Target, a DUF86 domain-containing protein: MYFIDRSKITETIQYMNSLLEFYEAQQQWTSIGDKLALERVGANIIEAIIDVGNSMIDGFIMRDPGSYDDIIDILVDEKVITKEMDLPLKKVIALRKMLVREFMKVDQQAVVNALDENIESLKAFGPKVEHYLVHELGPVSAFIPEIKDGN

Starting minibinder: DELLRRLIRLYHEIRDRKYGADDDDEERRMRRRSKSNDPNDPLYPFRQLIRKLMYLHYYYNVIVPNQ

Here is the predicted structure of the unmutated complex.
């Protein structure tokens, strides 16, 4: 077995997808509760991308990233995600500094704009990772116990 | 198979001991770990070897049996 915890990656992706569904279902972020939810949604989407990216990098022995942006570069270089997803995902990750280090002065409209402008790449991230796990190492998936056909 | 798993574990242990274990700042840790990408760092050819073994393992355990 390659030391890839596929179930943890899948769980993280499902969580990210649930956040995207929640985001798209809500039209307004006006109350303080709404604004806090928006900030948490944005922050946790970013953390999910980073966590999945690091899991892929470590599990497939990819090169080590030197920055959060470099995680995206590595995933593009390894063809986990497409080149068209490169800049969109980096624009979302760029919000991390504001959400973490400038948490008292978060610009909620900047979060909305980044998520809306890049929503296609955000929604494609999970399916692209899952596709890589199956098709690029699909036959190796039979090597990983939880993927065998019911064992 | 078992050898490959041991090599992967060894790579991560050496990398983390050399670059990662003592730094709580994730960005600084990432910059330090990326030094493993220097062709002059012994971890670089070690990583390349492991990736080749992963492909060979896949080839002989999946591709060949399905031909």
């Amino acid at each position: 077995m390659y030391f890839i915890d596929r179930s943890k990656i899948t769980e993280t992706i499902q969580y990210m997808n649930s956040l995207l569904e929640f985001y798209e279902a809500q039209q307004q972020w006006t109350s303080i509760g709404d604004k806090l939810a928006l900030e948490r949604v944005g922050a946790n989407i970013i953390e999910a991308i980073i966590d999945v990216g690091n899991s892929m990098i470590d599990g497939f022995i990819m090169r080590d990233p030197g920055s959060y942006d470099d995680i995206i570069d590595i995933l593009v270089d390894e063809k986990v995600i497409t080149k068209e997803m490169d800049l969109p995902l980096k624009k979302v990750i760029a919000l991390r500094k504001m959400l973490v280090r400038e948490f008292m002065k978060v610009d909620q409209q900047a979060v909305v704009n980044a998520l809306d402008e890049n929503i296609e790449s955000l929604k494609a991230f999970g399916p692209k990772v899952e596709h890589y796990l199956v098709h690029e190492l699909g036959p190796v998936s039979a090597f990983i116990p939880e993927i065998k056909d019911g064992n | 198979d078992e050898l490959l798993r041991r090599l992967i574990r060894l790579y991560h242990e050496i990398r983390d001991r050399k670059y990662g274990a003592d730094d709580d700042d994730e960005e600084r840790r990432m910059r330090r770990r990326s030094k493993s990408n220097d062709p002059n760092d012994p971890l670089y050819p070690f990583r390349q070897l492991i990736r080749k073994l992963m492909y060979l393992h896949y080839y002989y355990n999946v591709i060949v049996p399905n031909q």

Every structure and effect reported here rests on computational prediction rather than measurement.

## Step 1: R15V

For the R15V variant, binding was expected to be weaker than that of the starting design, which remained the reference. Arg15, in binder helix 1, had formed salt bridges with target Asp58 and Asp64. A short, neutral valine cannot pair with these carboxylates, which may explain the loss, although the variant could not be placed reliably on the target.

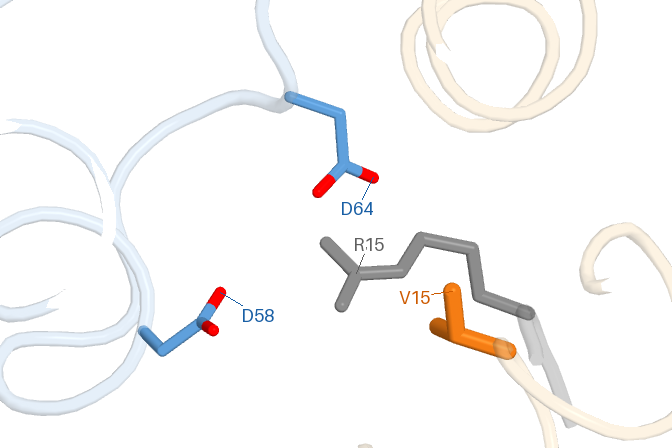
R15V beside target Asp58 and Asp64, with the old side chain in gray, the new one in orange and target residues in blue. Only one of the repeated predictions is pictured each time, with dashes for its possible hydrogen bonds; the description keeps to bonds found in a majority of the models.

## Step 2: R5Q/I50L/R51E

Upon R5Q/I50L/R51E, the complex was predicted to form far less readily, and its geometry was uncertain. In the reference, binder Arg5 (helix 1) lay against target Phe3, and binder Ile50 (helix 3) against target Ile61. The neighboring Arg51 hydrogen-bonded to the target backbone at Phe60 and Ile61 and paired with target Glu78. Reversing its charge plausibly turned attraction into repulsion, but that change was not tested alone.

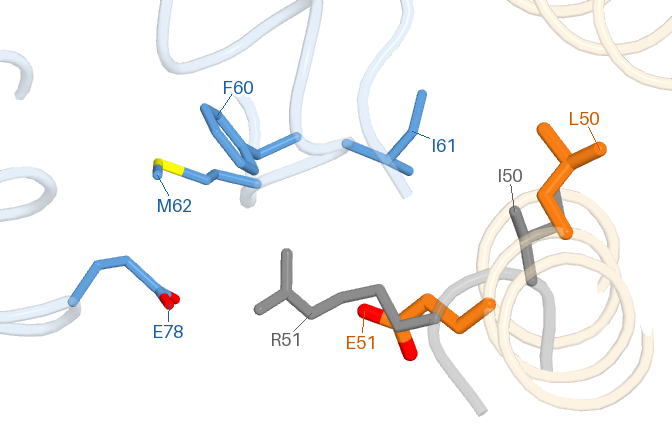
R51E and I50L near target Phe60, Ile61, Met62 and Glu78.

## Step 3: R9Q/S36T/H57F

Versus the reference, the R9Q/S36T/H57F variant was predicted to be the stronger binder. Binder position 9 (helix 1) made no consistent contact in either form, and Thr36 (helix 2) preserved serine's hydrogen bond to target Asp64. In helix 3, His57 had rested on target Phe143, whereas Phe57 met target Tyr2 and Phe3. Binder Tyr55 now contacted target Phe143, and binder Tyr58 gained contact with target Glu136 and a hydrogen bond to the backbone of target His135.

This aromatic rearrangement may have helped, although no single change could be credited. All three were carried forward in the new reference.

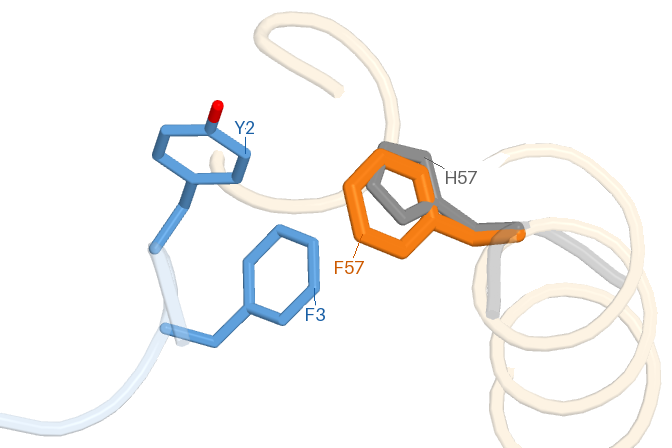
H57F with target Tyr2 and Phe3, the old binder superimposed on the new pose.

## Step 4: F57Y

For the F57Y variant, expected binding was about on par with the reference, so Phe57 was kept. The tyrosine only grazed target Tyr2, where phenylalanine had engaged both Tyr2 and Phe3. Binder Asp25 also lost a salt bridge to target Arg101, and binder Tyr58 its bond to target His135. These contacts were apparently dispensable here.

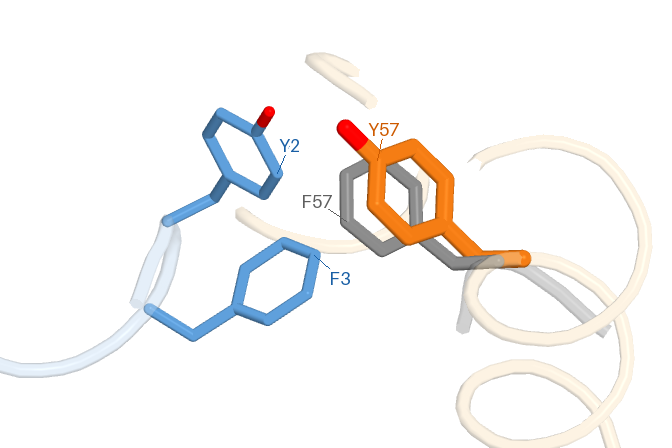
F57Y beside target Tyr2 and Phe3.

## Step 5: I8Y

With I8Y, the complex was predicted to form less readily, and the change was dropped. Ile8, in binder helix 1, had packed against target Phe3 and Ile61. Tyrosine kept both, reached target Asp58 and Gly59, and hydrogen-bonded to the Asp58 backbone. However, binder Asp25, Tyr55 and Tyr58 lost interactions with target Arg101, Phe143 and His135, respectively. The larger ring may have gained local contacts at the expense of the overall fit.

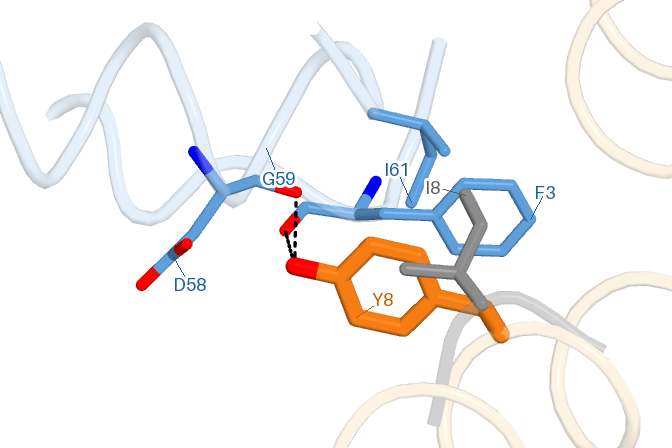
I8Y among target Phe3, Asp58, Gly59 and Ile61.

## Step 6: L4Y/R47K/V62L

The L4Y/R47K/V62L variant was modelled as a weaker binder than the reference and was set aside. Tyr4 (helix 1) retained leucine's contact with target Phe3, while Leu62 (helix 3) lost valine's marginal contact with target Glu136. Lys47 (helix 3) still touched target Ile61 and paired with target Asp64, but lacked arginine's packing against target Arg63. Binder His12 and Met54 also came away from target Ile61. Looser packing around that residue was a possible cause, though not traceable to one change.

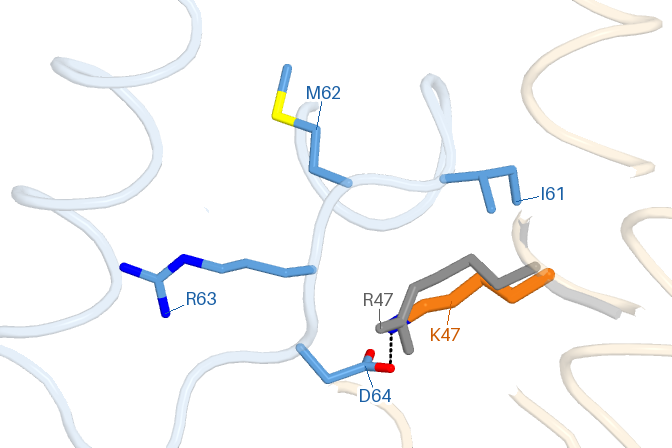
R47K with target Ile61, Met62, Arg63 and Asp64.

## Step 7: E26D/M30F/F57H

For E26D/M30F/F57H, binding was expected to be far weaker, and the reference stood. In binder helix 2, Asp26 kept glutamate's contacts with target Tyr68 and formed a salt bridge with target Arg96. Binder Phe30 covered target Pro65 through Tyr68, as methionine had, and added Ile71. Binder His57, however, held neither target Tyr2 nor Phe3, and binder Asp25, Glu27 and Tyr58 lost interactions. These mixed gains and losses did not clearly explain so large a decline.

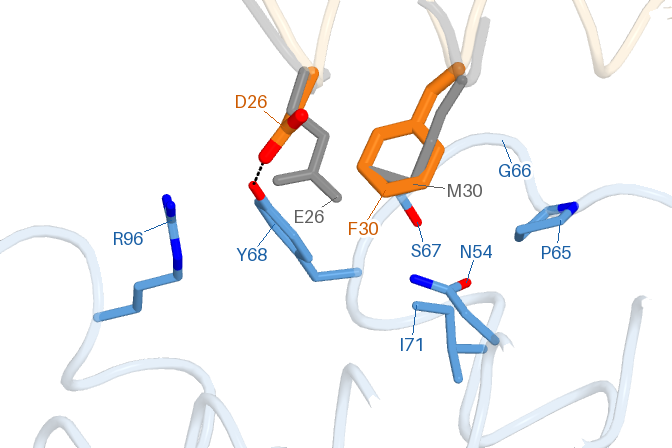
M30F and E26D near target Pro65 through Tyr68, Ile71 and Arg96.

## Step 8: N37S

Upon N37S, the complex formed less readily in the prediction, so Asn37 was retained. This helix 2 residue had lain against target Arg63 and hydrogen-bonded to the backbone of target Asp64. Serine scarcely reached either, and binder Arg47 lost its salt bridge to Asp64. Although polar, serine was probably too short to secure this target loop.

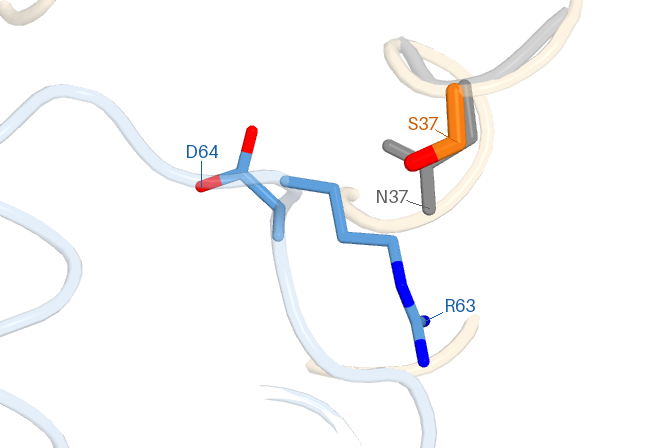
N37S beside target Arg63 and Asp64.

## Step 9: I8R

Against the reference, I8R was predicted to be a much weaker binder and was discarded. No dependable arrangement of the complex emerged. A long, charged side chain presumably suited the nonpolar surface of target Phe3 and Ile61 poorly compared with isoleucine.

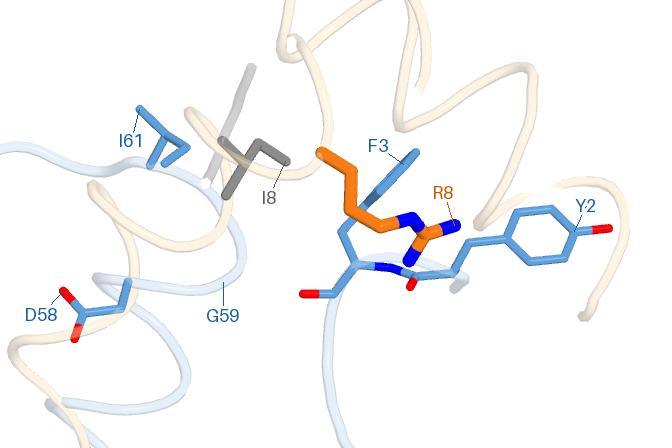
I8R near target Phe3, Asp58 and Ile61, the variant superimposed on the earlier design's pose.

## Step 10: H12F

For the H12F variant, binding was expected to be stronger, and it became the reference. His12, in binder helix 1, had contacted target Asp58 and Ile61 and hydrogen-bonded to the Asp58 backbone. Phenylalanine gave up that bond, kept the packing and extended it to target Tyr2 and Ala142.

The binder also shifted: its Leu4 met target Val140, its Ile8 met target Ser141, and its Arg5 bonded to the backbone of target Pro139. In exchange, binder Tyr11 lost its bond to target Asp64, and binder Tyr55 left target Val140 and Phe143. A nonpolar ring spanning several target segments appeared to outweigh these losses.

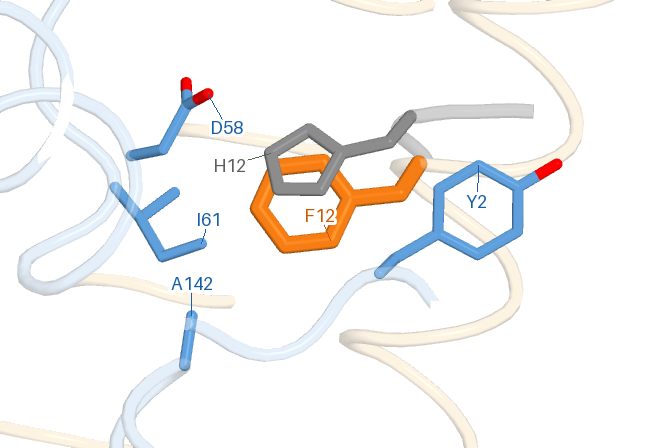
H12F among target Tyr2, Asp58, Ile61 and Ala142.

## Step 11: I8L

After I8L, the complex was predicted to form far less readily, and isoleucine stayed. In the shifted reference, binder Ile8 contacted target Phe3, Ser141 and Ala142, whereas leucine contacted target Phe3 and Ile61. Binder Leu4 lost target Val140, binder Arg5 its bond to target Pro139, and binder Phe12 its contact with target Ile61. Together with the tyrosine and arginine results, this suggested that the site depended on isoleucine's branched shape as well as its hydrophobicity.

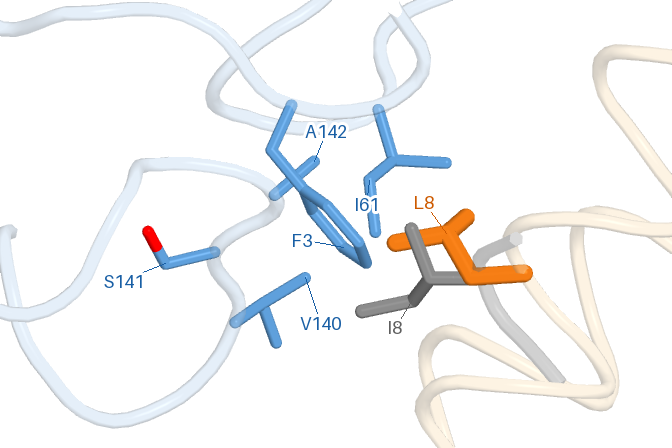
I8L with target Phe3, Ile61, Val140, Ser141 and Ala142.

## Step 12: R5Y/F12H/D41N

Relative to the reference, R5Y/F12H/D41N was the weaker predicted binder and was not kept. Binder Tyr5 lay on target Phe3, abandoning arginine's contacts with target Pro139, Val140 and Pro145. Binder His12 recovered its bond to target Asp58 but did not reach target Ala142. Binder loop position 41 made no lasting contact before or after. The combination appeared to undo much of the loop engagement gained in step 10.

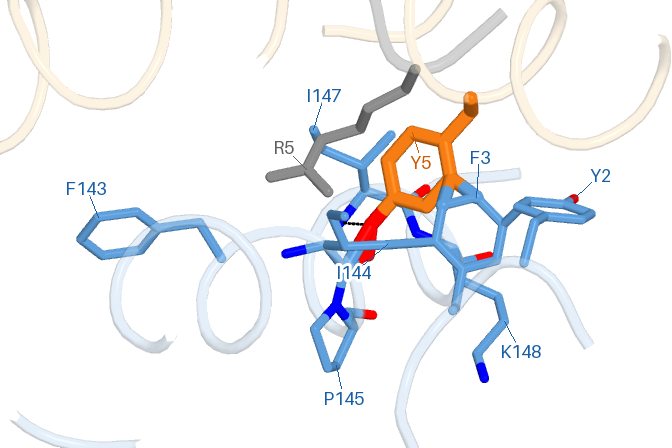
R5Y near target Tyr2, Phe3, Phe143 and Pro145.

## Step 13: D1F/T36Y/M54L

For D1F/T36Y/M54L, expected binding was far weaker, leaving the reference unchanged. The binder's N-terminal Asp1 had touched target Val140, its Thr36 had bonded to target Asp64, and its Met54 (helix 3) had fitted against target Phe60, Ile61 and Ser141. Added bulk or branching could have disturbed these sites, but the variant's placement was too uncertain to tell.

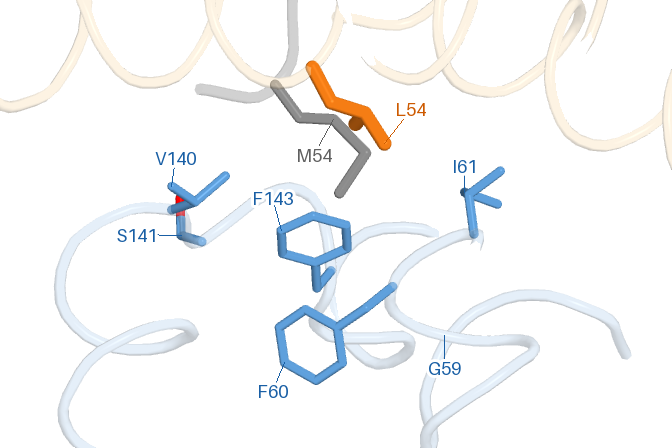
M54L near target Phe60, Ile61 and Ser141.

## Step 14: D1E/L4F/E13M

Upon D1E/L4F/E13M, the complex was computed to form less readily, and none of the changes was kept. Binder Glu1 and Phe4 still touched target Val140, and Met13 (helix 1) touched target Tyr2 as glutamate had. The losses lay elsewhere, as target Ile61 gave up its packing with binder Phe12 and its backbone bond to binder Arg51, suggesting an indirect effect.

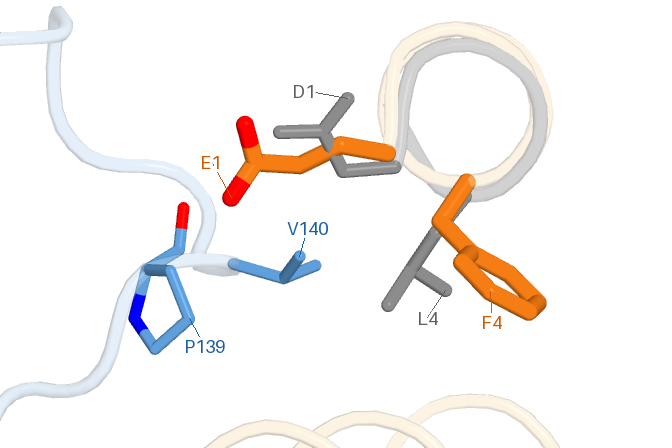
D1E and L4F beside target Pro139 and Val140.

## Step 15: E13M

Versus the reference, E13M alone was predicted to be the weaker binder, so glutamate remained. Here binder Met13 had no stable contact with target Tyr2, and binder Ile8 separated from target Phe3. Because step 14 also fared worse with the Tyr2 contact intact, glutamate's charge or polarity may have mattered beyond simple packing.

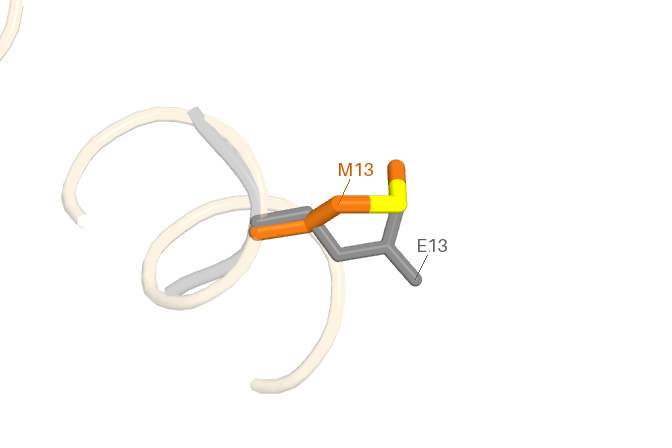
E13M, the old binder superimposed on the new pose, with no target residue near enough to be drawn.

## Step 16: D1W/R33H/M54T

For D1W/R33H/M54T, binding was expected to be far weaker, and the variant was rejected. Binder Trp1 left target Val140 and only brushed target Phe3, while His33 (helix 2) contacted target Pro65 instead of Asp64. Binder Thr54 hardly reached target Gly59, Phe60 and Ile61. The binder shifted, its Tyr55 gaining contacts while helix 1 lost interactions with target Pro139 through Ser141. Removing methionine's long nonpolar chain may have contributed, but was not tested separately.

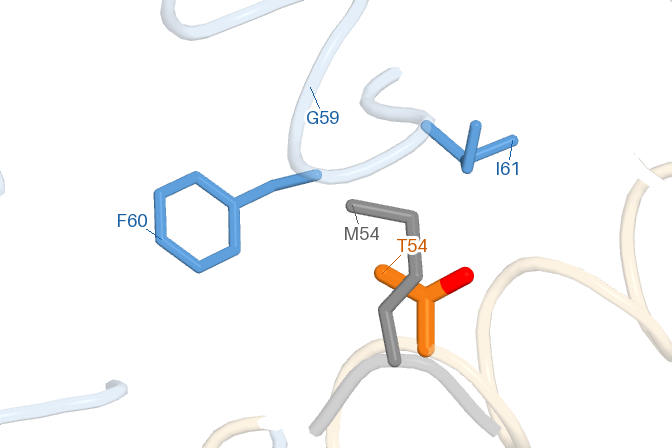
M54T with target Gly59, Phe60 and Ile61, the old binder superimposed on the new pose.

## Final design

The best design came from step 10. It carried R9Q/H12F/S36T/H57F and was predicted to bind far more strongly than the starting design, with a confidently modelled interface.

Final sequence: DELLRRLIQLYFEIRDRKYGADDDDEERRMRRRSKTNDPNDPLYPFRQLIRKLMYLFYYYNVIVPNQ

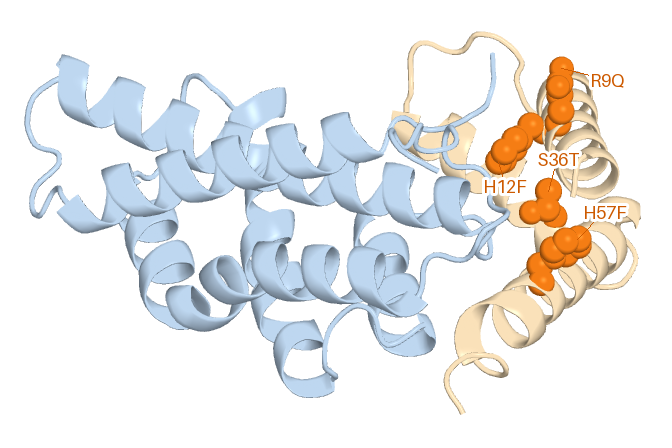
The whole final complex, with the target in pale blue, the binder in pale orange and side chains that differ from the start as orange spheres.

## What the predictions favored

In binder helix 1, the predictions favored closely fitted nonpolar side chains: isoleucine at position 8 against target Phe3, Ser141 and Ala142, and phenylalanine at 12 against target Tyr2, Asp58, Ile61 and Ala142. Single changes also supported glutamate at 13, arginine at 15 for target Asp58 and Asp64, and asparagine at 37 for the Asp64 backbone. Position 57 accepted phenylalanine or tyrosine when tested.

Combined changes gave less direct support for binder Arg5 beside target Pro139, and for binder Arg47, Arg51 and Met54 along the target loop from Phe60 to Asp64. The predictions disfavored reshaping position 8, removing positive charges that faced target carboxylates, and shortening side chains that reached this loop. Extra local contacts did not ensure stronger predicted binding when the fit elsewhere suffered.